The starting design was an 88-residue minibinder that laid a β-sheet and its neighbouring loops against helices of the target, a Fido domain-containing protein from Lactiplantibacillus fabifermentans. All structures and outcomes described here were predicted by computation, and none was checked in the laboratory.

Target sequence: MTVYLDAVQLQAMNKQLLAGTGERSFVRNSAGLDSIENLPKQRFFGTEAYPSLPAKLGITYIKLINLHCFEDANKRTAALALAMLADLNGWVLTYSNEELADLTIKVAALNDAQLDYDALYLAIENHLQPR

Starting binder sequence: DDDEELGSVEADGFRLTLYRDVEAPDFLIVRATLADDPDGEPVVTLAGFNTPAPGRLPFYLVDQAPSVSDDDLDRIRELAEELADEVR

Predicted structure:
Amino acid sequence: MTVYLDAVQLQAMNKQLLAGTGERSFVRNSAGLDSIENLPKQRFFGTEAYPSLPAKLGITYIKLINLHCFEDANKRTAALALAMLADLNGWVLTYSNEELADLTIKVAALNDAQLDYDALYLAIENHLQPR
Amino acid sequence: DDDEELGSVEADGFRLTLYRDVEAPDFLIVRATLADDPDGEPVVTLAGFNTPAPGRLPFYLVDQAPSVSDDDLDRIRELAEELADEVR
């Protein structure tokens, strides 16, 4: 059974990322954050929109980067959430810190029309190892 | 509002303190400070989920000061895993 992140857990990640900076965590778009919580669970006519774990991981990660639900640290929150959501499901994300930072910057630089979602899901899949 | 402190350890020039997030109680945080400046700013922050699975809890990097080497980070991660196992 797939384990998912909820909005409270995502907020906690953003809070902890900002704690060392002295900045307060602030949710600018709570509806967007609720949408991200539900997005990897989405079904159309009984069929999962994101049927694989890499697709569930990827769509959560992409939307955390691009919906800007937090006032600050959206990219860092997305990177941390990707690693931790993989872990909750029994997988280790094997990107180095530098590789994950670079990937996050690349995703943030592309709009939805430019982003190759299937290529991203495959890249994530190739960087998962069983825990 | 304040995260719950679960325990601490001092080793290899660092003091590590383990916390549980007050809002997300399965979310664990480790903050490492310099042992000779334990009230100073954390030089490493790690996060992990407290799951019932056997074995060590993996911790993921939240923040690392530029002064901390990758070797020190690896050591801090090992200490964090040990600290979490002792408290569980």

At the centre of the interface, binder residues F27, A47 and F49, on the third and fourth strands, covered a largely hydrophobic patch that included target L5, A12, M13, M84 and L88. To one side, binder D3, D21 and R31 formed a polar network around target K15 and Q16. To the other, Y60 on the binder's fifth strand reached target A83, M84 and D87. This design served as the first running best, and each new design was made from, and compared with, the running best of the moment.

The first design combined F27→K and F49→S, and predicted binding was greatly reduced. The binder's F27 had rested against target A12, M13, Q16 and M84, and its F49 against target L5, Q9, M13, M84 and L88. The variant could not be placed reliably, so its contacts were unknown. A charged lysine and a small polar serine probably made poor cover for this greasy surface, although their effects could not be separated.

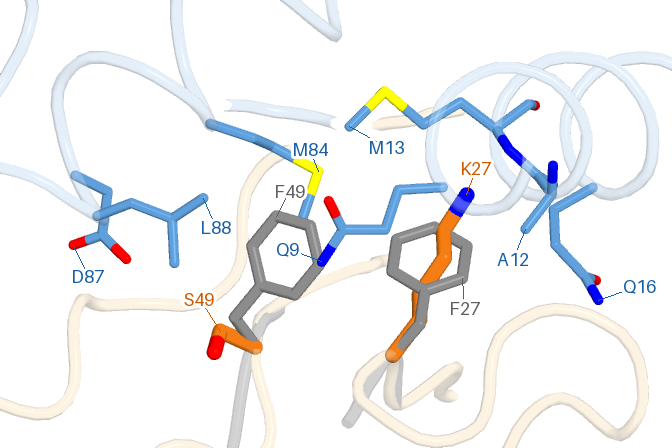
F27→K and F49→S laid onto the earlier design's pose, with old side chains in gray, new ones in orange, and target Q9, A12, M13, Q16, M84, D87 and L88 in blue. Throughout, dashed lines are the polar contacts of just the one model drawn; the text follows the consensus of the predictions, so the two can differ.

Pairing the loop mutations D1→E and D26→S reduced predicted binding. Binder position 1 had no lasting contact with the target in either form. At position 26, aspartate had hydrogen-bonded to target Q9, which the shorter serine only grazed. Losing that bond was a plausible cause, and a new salt bridge between binder E23 and target K15 did not rescue the design.

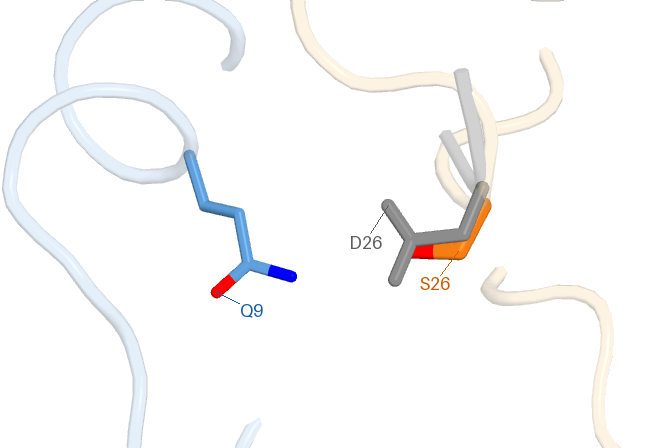
The binder's D26→S mutation beside target Q9.

With D74→A, in the binder's first helix, predicted binding was essentially unchanged. Neither aspartate nor alanine engaged the target, so removing the charge apparently neither cost nor added anything at the interface. The mutation was not kept.

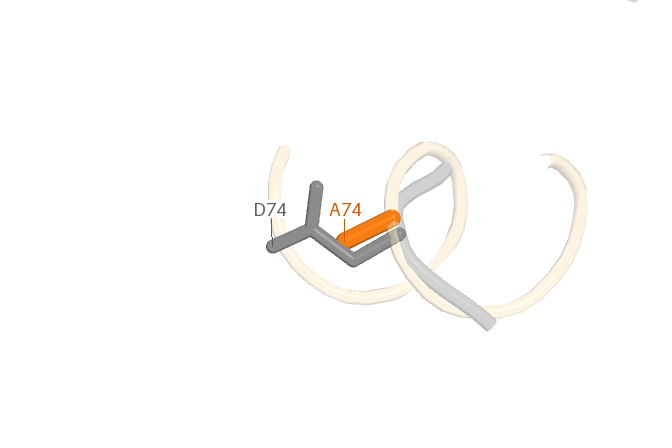
D74→A in the binder, with no target residue near enough to be drawn.

F49→R, made on its own, sharply reduced predicted binding. It removed the ring that had sat among target L5, M13, M84 and L88, and no trustworthy arrangement of the complex emerged. Arginine is large, but its charged tip is costly to withdraw from water, which probably made it a poor substitute among leucines and methionines.

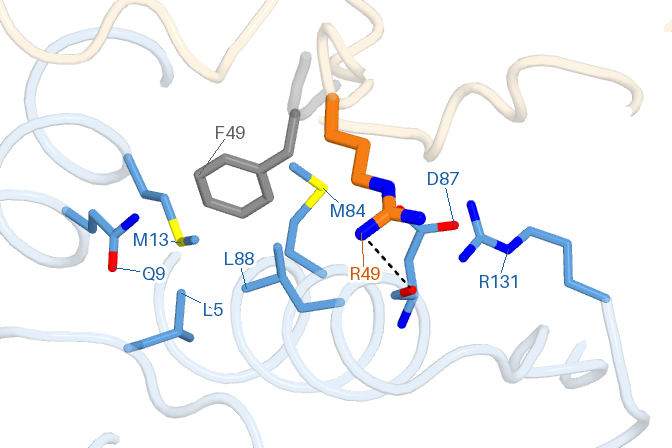
F49→R in the binder, surrounded by target L5, Q9, M13, M84, D87, L88 and R131.

The loop mutation V22→D left predicted binding about the same. Valine had only brushed target K15, whereas aspartate formed a salt bridge with it. That lysine already paired with binder D3 and D21, so another acidic partner may have had little to add. The starting design remained the running best.

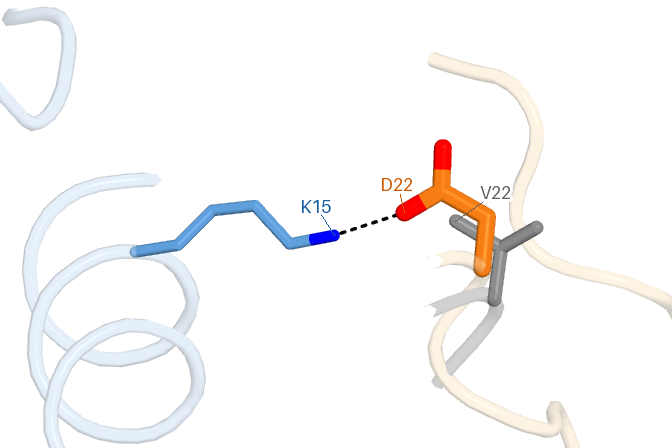
The binder's V22→D mutation next to target K15.

Next came F27→L, on the third strand, and predicted binding improved. Phenylalanine had touched target A12, M13, Q16 and M84, while leucine settled against A12 alone, so the contacts did not explain the gain. One possibility is that the rigid ring was a little bulky for the space between sheet and helix, and a smaller hydrophobic side chain fitted more comfortably. This design became the running best.

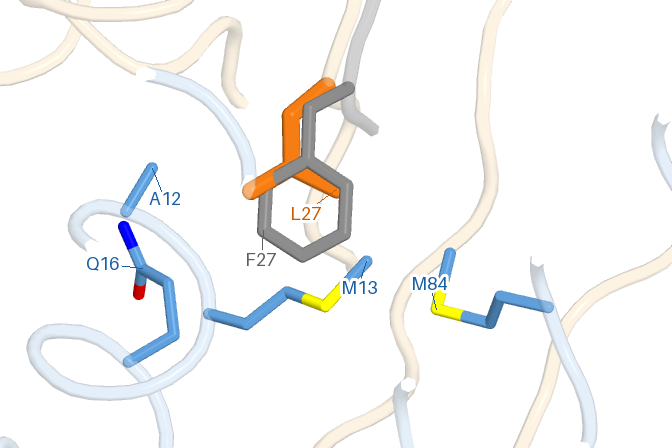
F27→L in the binder, facing target A12, M13, Q16 and M84.

When the same position was changed again, by L27→V, predicted binding was strongly reduced. Leucine's contact with target A12 disappeared, and valine found no stable replacement. Valine generally suits a β-strand, but it is shorter and branches close to the backbone, so it probably could not reach across the interface.

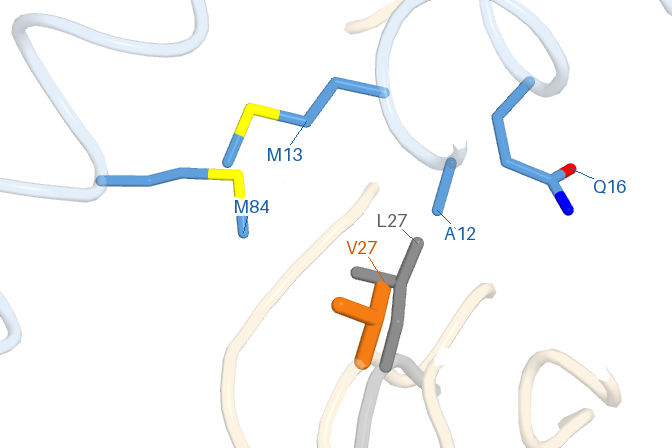
L27→V in the binder, with target A12, M13, Q16 and M84.

A design carrying both D21→L and R31→Y showed much reduced predicted binding. The binder's loop residue D21 had formed a salt bridge with target K15 and a hydrogen bond with target Q16, and binder R31, on the third strand, had also bonded to Q16. The new complex was too uncertain for its contacts to be read. Disruption of the polar network was a likely cause, but neither mutation could be singled out.

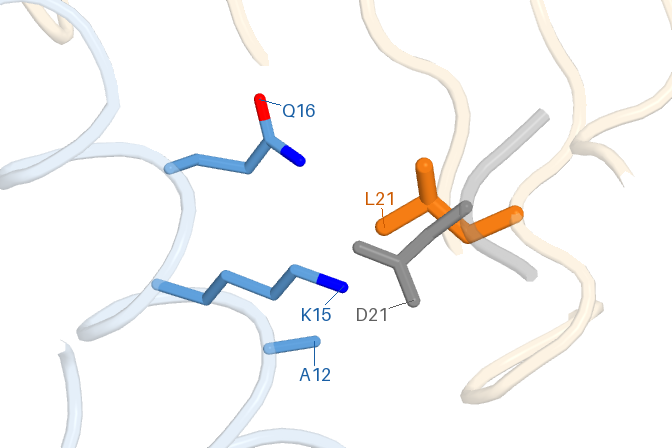
The binder's D21→L mutation near target A12, K15 and Q16.

After L27→M, predicted binding was effectively unchanged. Methionine kept the contact with target A12 and extended to M13 and M84, while binder V62 picked up target Q16. Taken with phenylalanine and valine, this suggested that position 27 preferred a non-aromatic hydrophobic side chain of sufficient length, and that touching more residues was no advantage in itself. Leucine stayed in the running best.

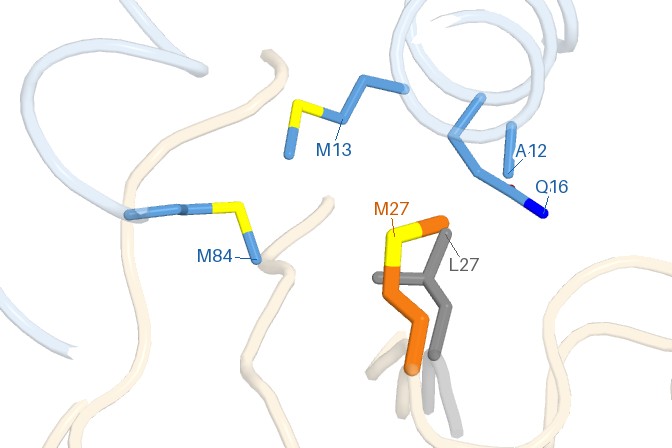
L27→M in the binder, opposite target A12, M13, Q16 and M84.

F49→H reduced predicted binding by a wide margin. Histidine still lay against target M84 and L88 and made a hydrogen bond to the M84 backbone, but it gave up L5, Q9 and M13. Other contacts shifted too: binder L27, A47 and L61 gained target M84, L80 and N97, respectively, while binder D26 lost its bond to target Q9 and binder Y60 left target M84. The smaller, more polar ring apparently could not fill the hydrophobic site as phenylalanine had.

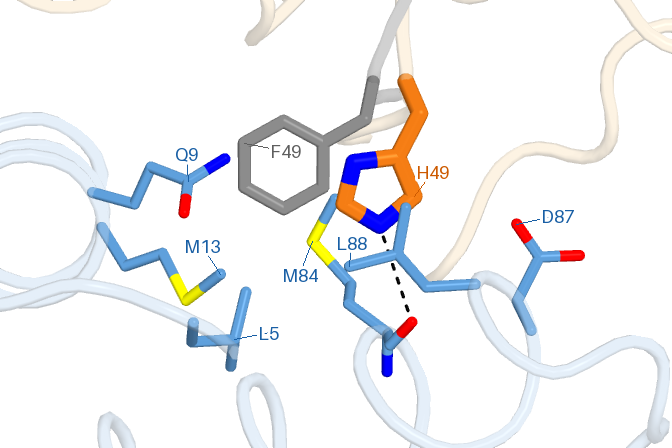
F49→H in the binder, among target L5, Q9, M13, M84, D87 and L88.

Together, D1→S and E23→D improved predicted binding. Binder position 1 again made no consistent contact. At loop position 23, glutamate had only skimmed target V8 and K15, whereas aspartate formed a salt bridge with K15. The shorter acid may have held its charge in a better position, but neither mutation was tested alone, and V22→D had shown that an added bridge to this lysine need not help. Both mutations joined L27 in the new running best.

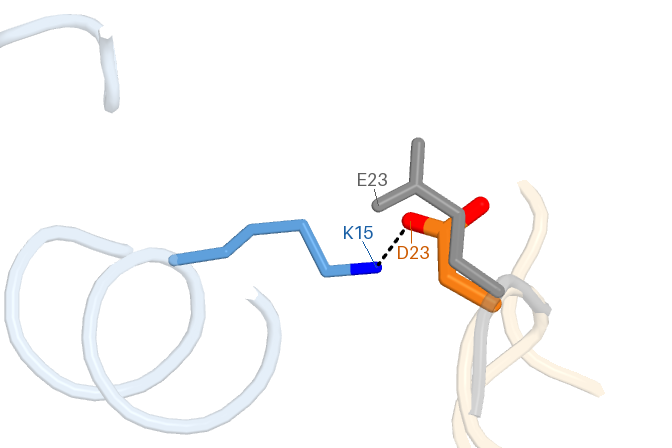
The binder's E23→D mutation alongside target K15.

Combining D21→E with F49→R greatly reduced predicted binding. Glutamate preserved the salt bridge to target K15 and the hydrogen bond to Q16, and also leaned on A12 and K15. Arginine, however, retained only target L88 from phenylalanine's former neighbours, and target M84 lost binder A47 while gaining binder L27. Since F49→R had been very damaging alone, it probably accounted for much of the loss, leaving the effect of D21→E unresolved.

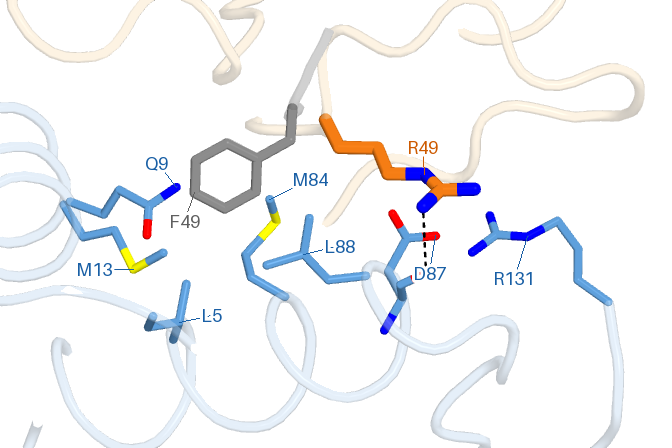
F49→R in the binder, shown with target L5, Q9, M13, M84, D87, L88 and R131.

With the single mutation D21→G, predicted binding was severely reduced. Both the salt bridge to target K15 and the hydrogen bond to target Q16 vanished, leaving only a glancing contact with Q16, and the binder sat differently on the target. This suggested that the aspartate helped fix the binder's orientation, although glycine may also have loosened the loop.

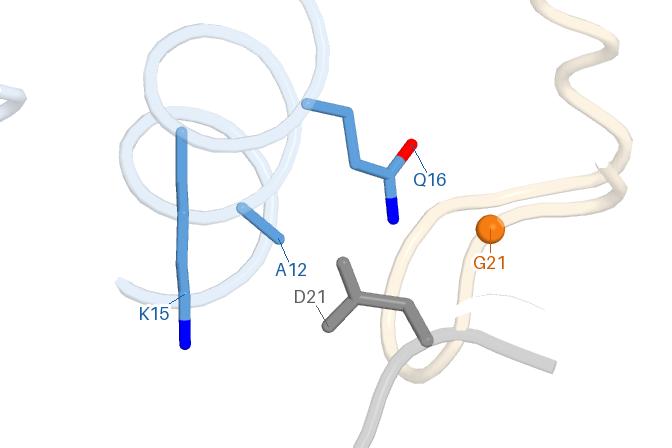
D21→G in the binder, close to target A12, K15 and Q16.

On the fifth strand, Y60→R improved predicted binding. Tyrosine had lain against target A83, M84 and D87 and hydrogen-bonded to D87. Arginine maintained the packing with A83 and M84 and formed a salt bridge with D87. Its hydrocarbon stem could plausibly cover the edge of the hydrophobic patch while its tip met an opposite charge, a pairing that arginine had not achieved at binder position 49. The mutation was carried forward into the running best.

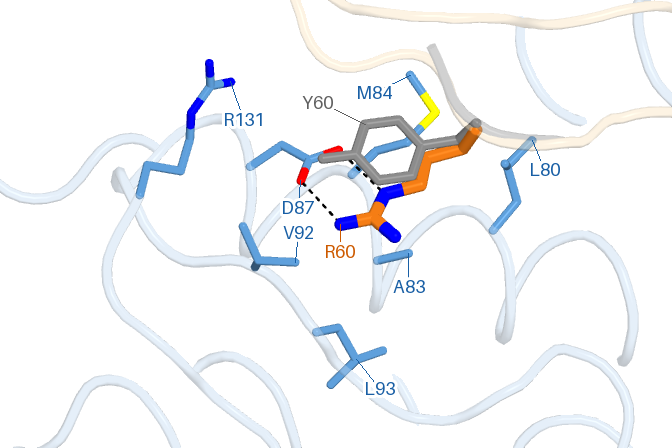
Y60→R in the binder, with target L80, A83, M84, D87, V92, L93 and R131.

I29→K, on the third strand, led to reduced predicted binding. Like isoleucine, lysine rested against target Q16, but it also brought a positive charge close to target K15. Binder D3, D21 and R31 all lost their hydrogen bonds to Q16, although binder V62 gained a contact with it. Charge repulsion and a disturbed polar network probably both contributed, and isoleucine was retained.

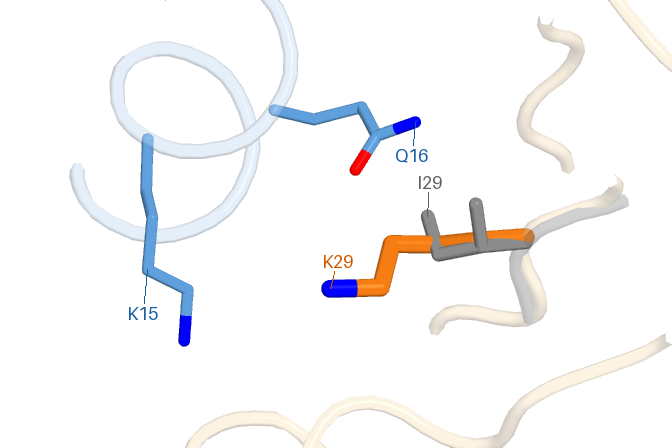
The binder's I29→K mutation beside target K15 and Q16.

In the design with A24→Y, predicted binding was heavily reduced. The small loop alanine had tucked against target Q9, whereas tyrosine lay against target V8 instead, and binder L61 gained a contact with target N97. The large ring may not have fitted where the methyl group had, disturbing how the loop sat on the helix. This mutation was discarded.

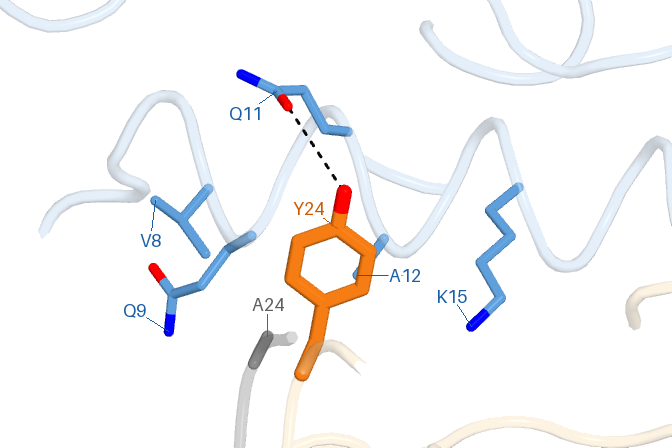
A24→Y in the binder, near target V8, Q9, Q11, A12 and K15.

The best design overall was the one produced by Y60→R, which also carried D1→S, E23→D and F27→L. Its predicted binding was greatly improved over the starting design, and its interface was modelled with confidence.

Final binder sequence: SDDEELGSVEADGFRLTLYRDVDAPDLLIVRATLADDPDGEPVVTLAGFNTPAPGRLPFRLVDQAPSVSDDDLDRIRELAEELADEVR

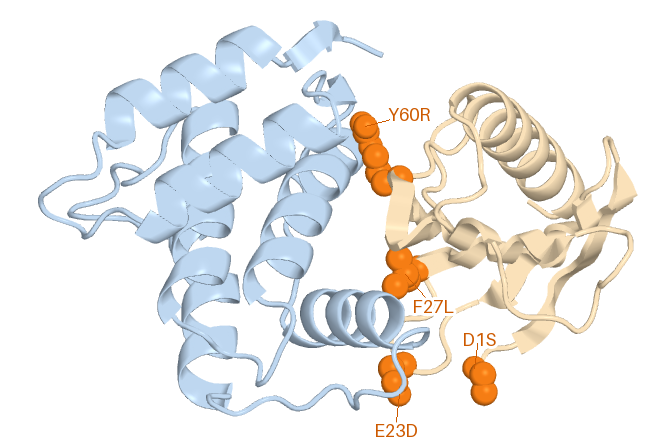
The whole final complex, with the target in pale blue, the binder in pale orange and the side chains that differ from the start as orange spheres.

For this target, the predictions favored a closely fitted hydrophobic centre with complementary charges on either side. Binder position 49 called for phenylalanine against target L5, M13, M84 and L88, with histidine and arginine both faring far worse. Binder position 27 did best with leucine or methionine reaching target A12, less well with phenylalanine and poorly with valine. On one flank, the predictions favored aspartate at binder position 21, engaging target K15 and Q16 alongside binder D3 and R31, with more tentative support for aspartates at positions 23 and 26. On the other, they favored arginine at binder position 60, paired with target D87.

The changes to avoid, by the same predictions, were polar or charged side chains in the hydrophobic centre, removal of the acid at binder position 21, a positive charge at position 29 beside target K15, and a bulky ring in place of the alanine at position 24. Extra contacts and salt bridges did not reliably improve predicted binding, which seemed to depend more on each side chain having the size and charge that suited its part of the target.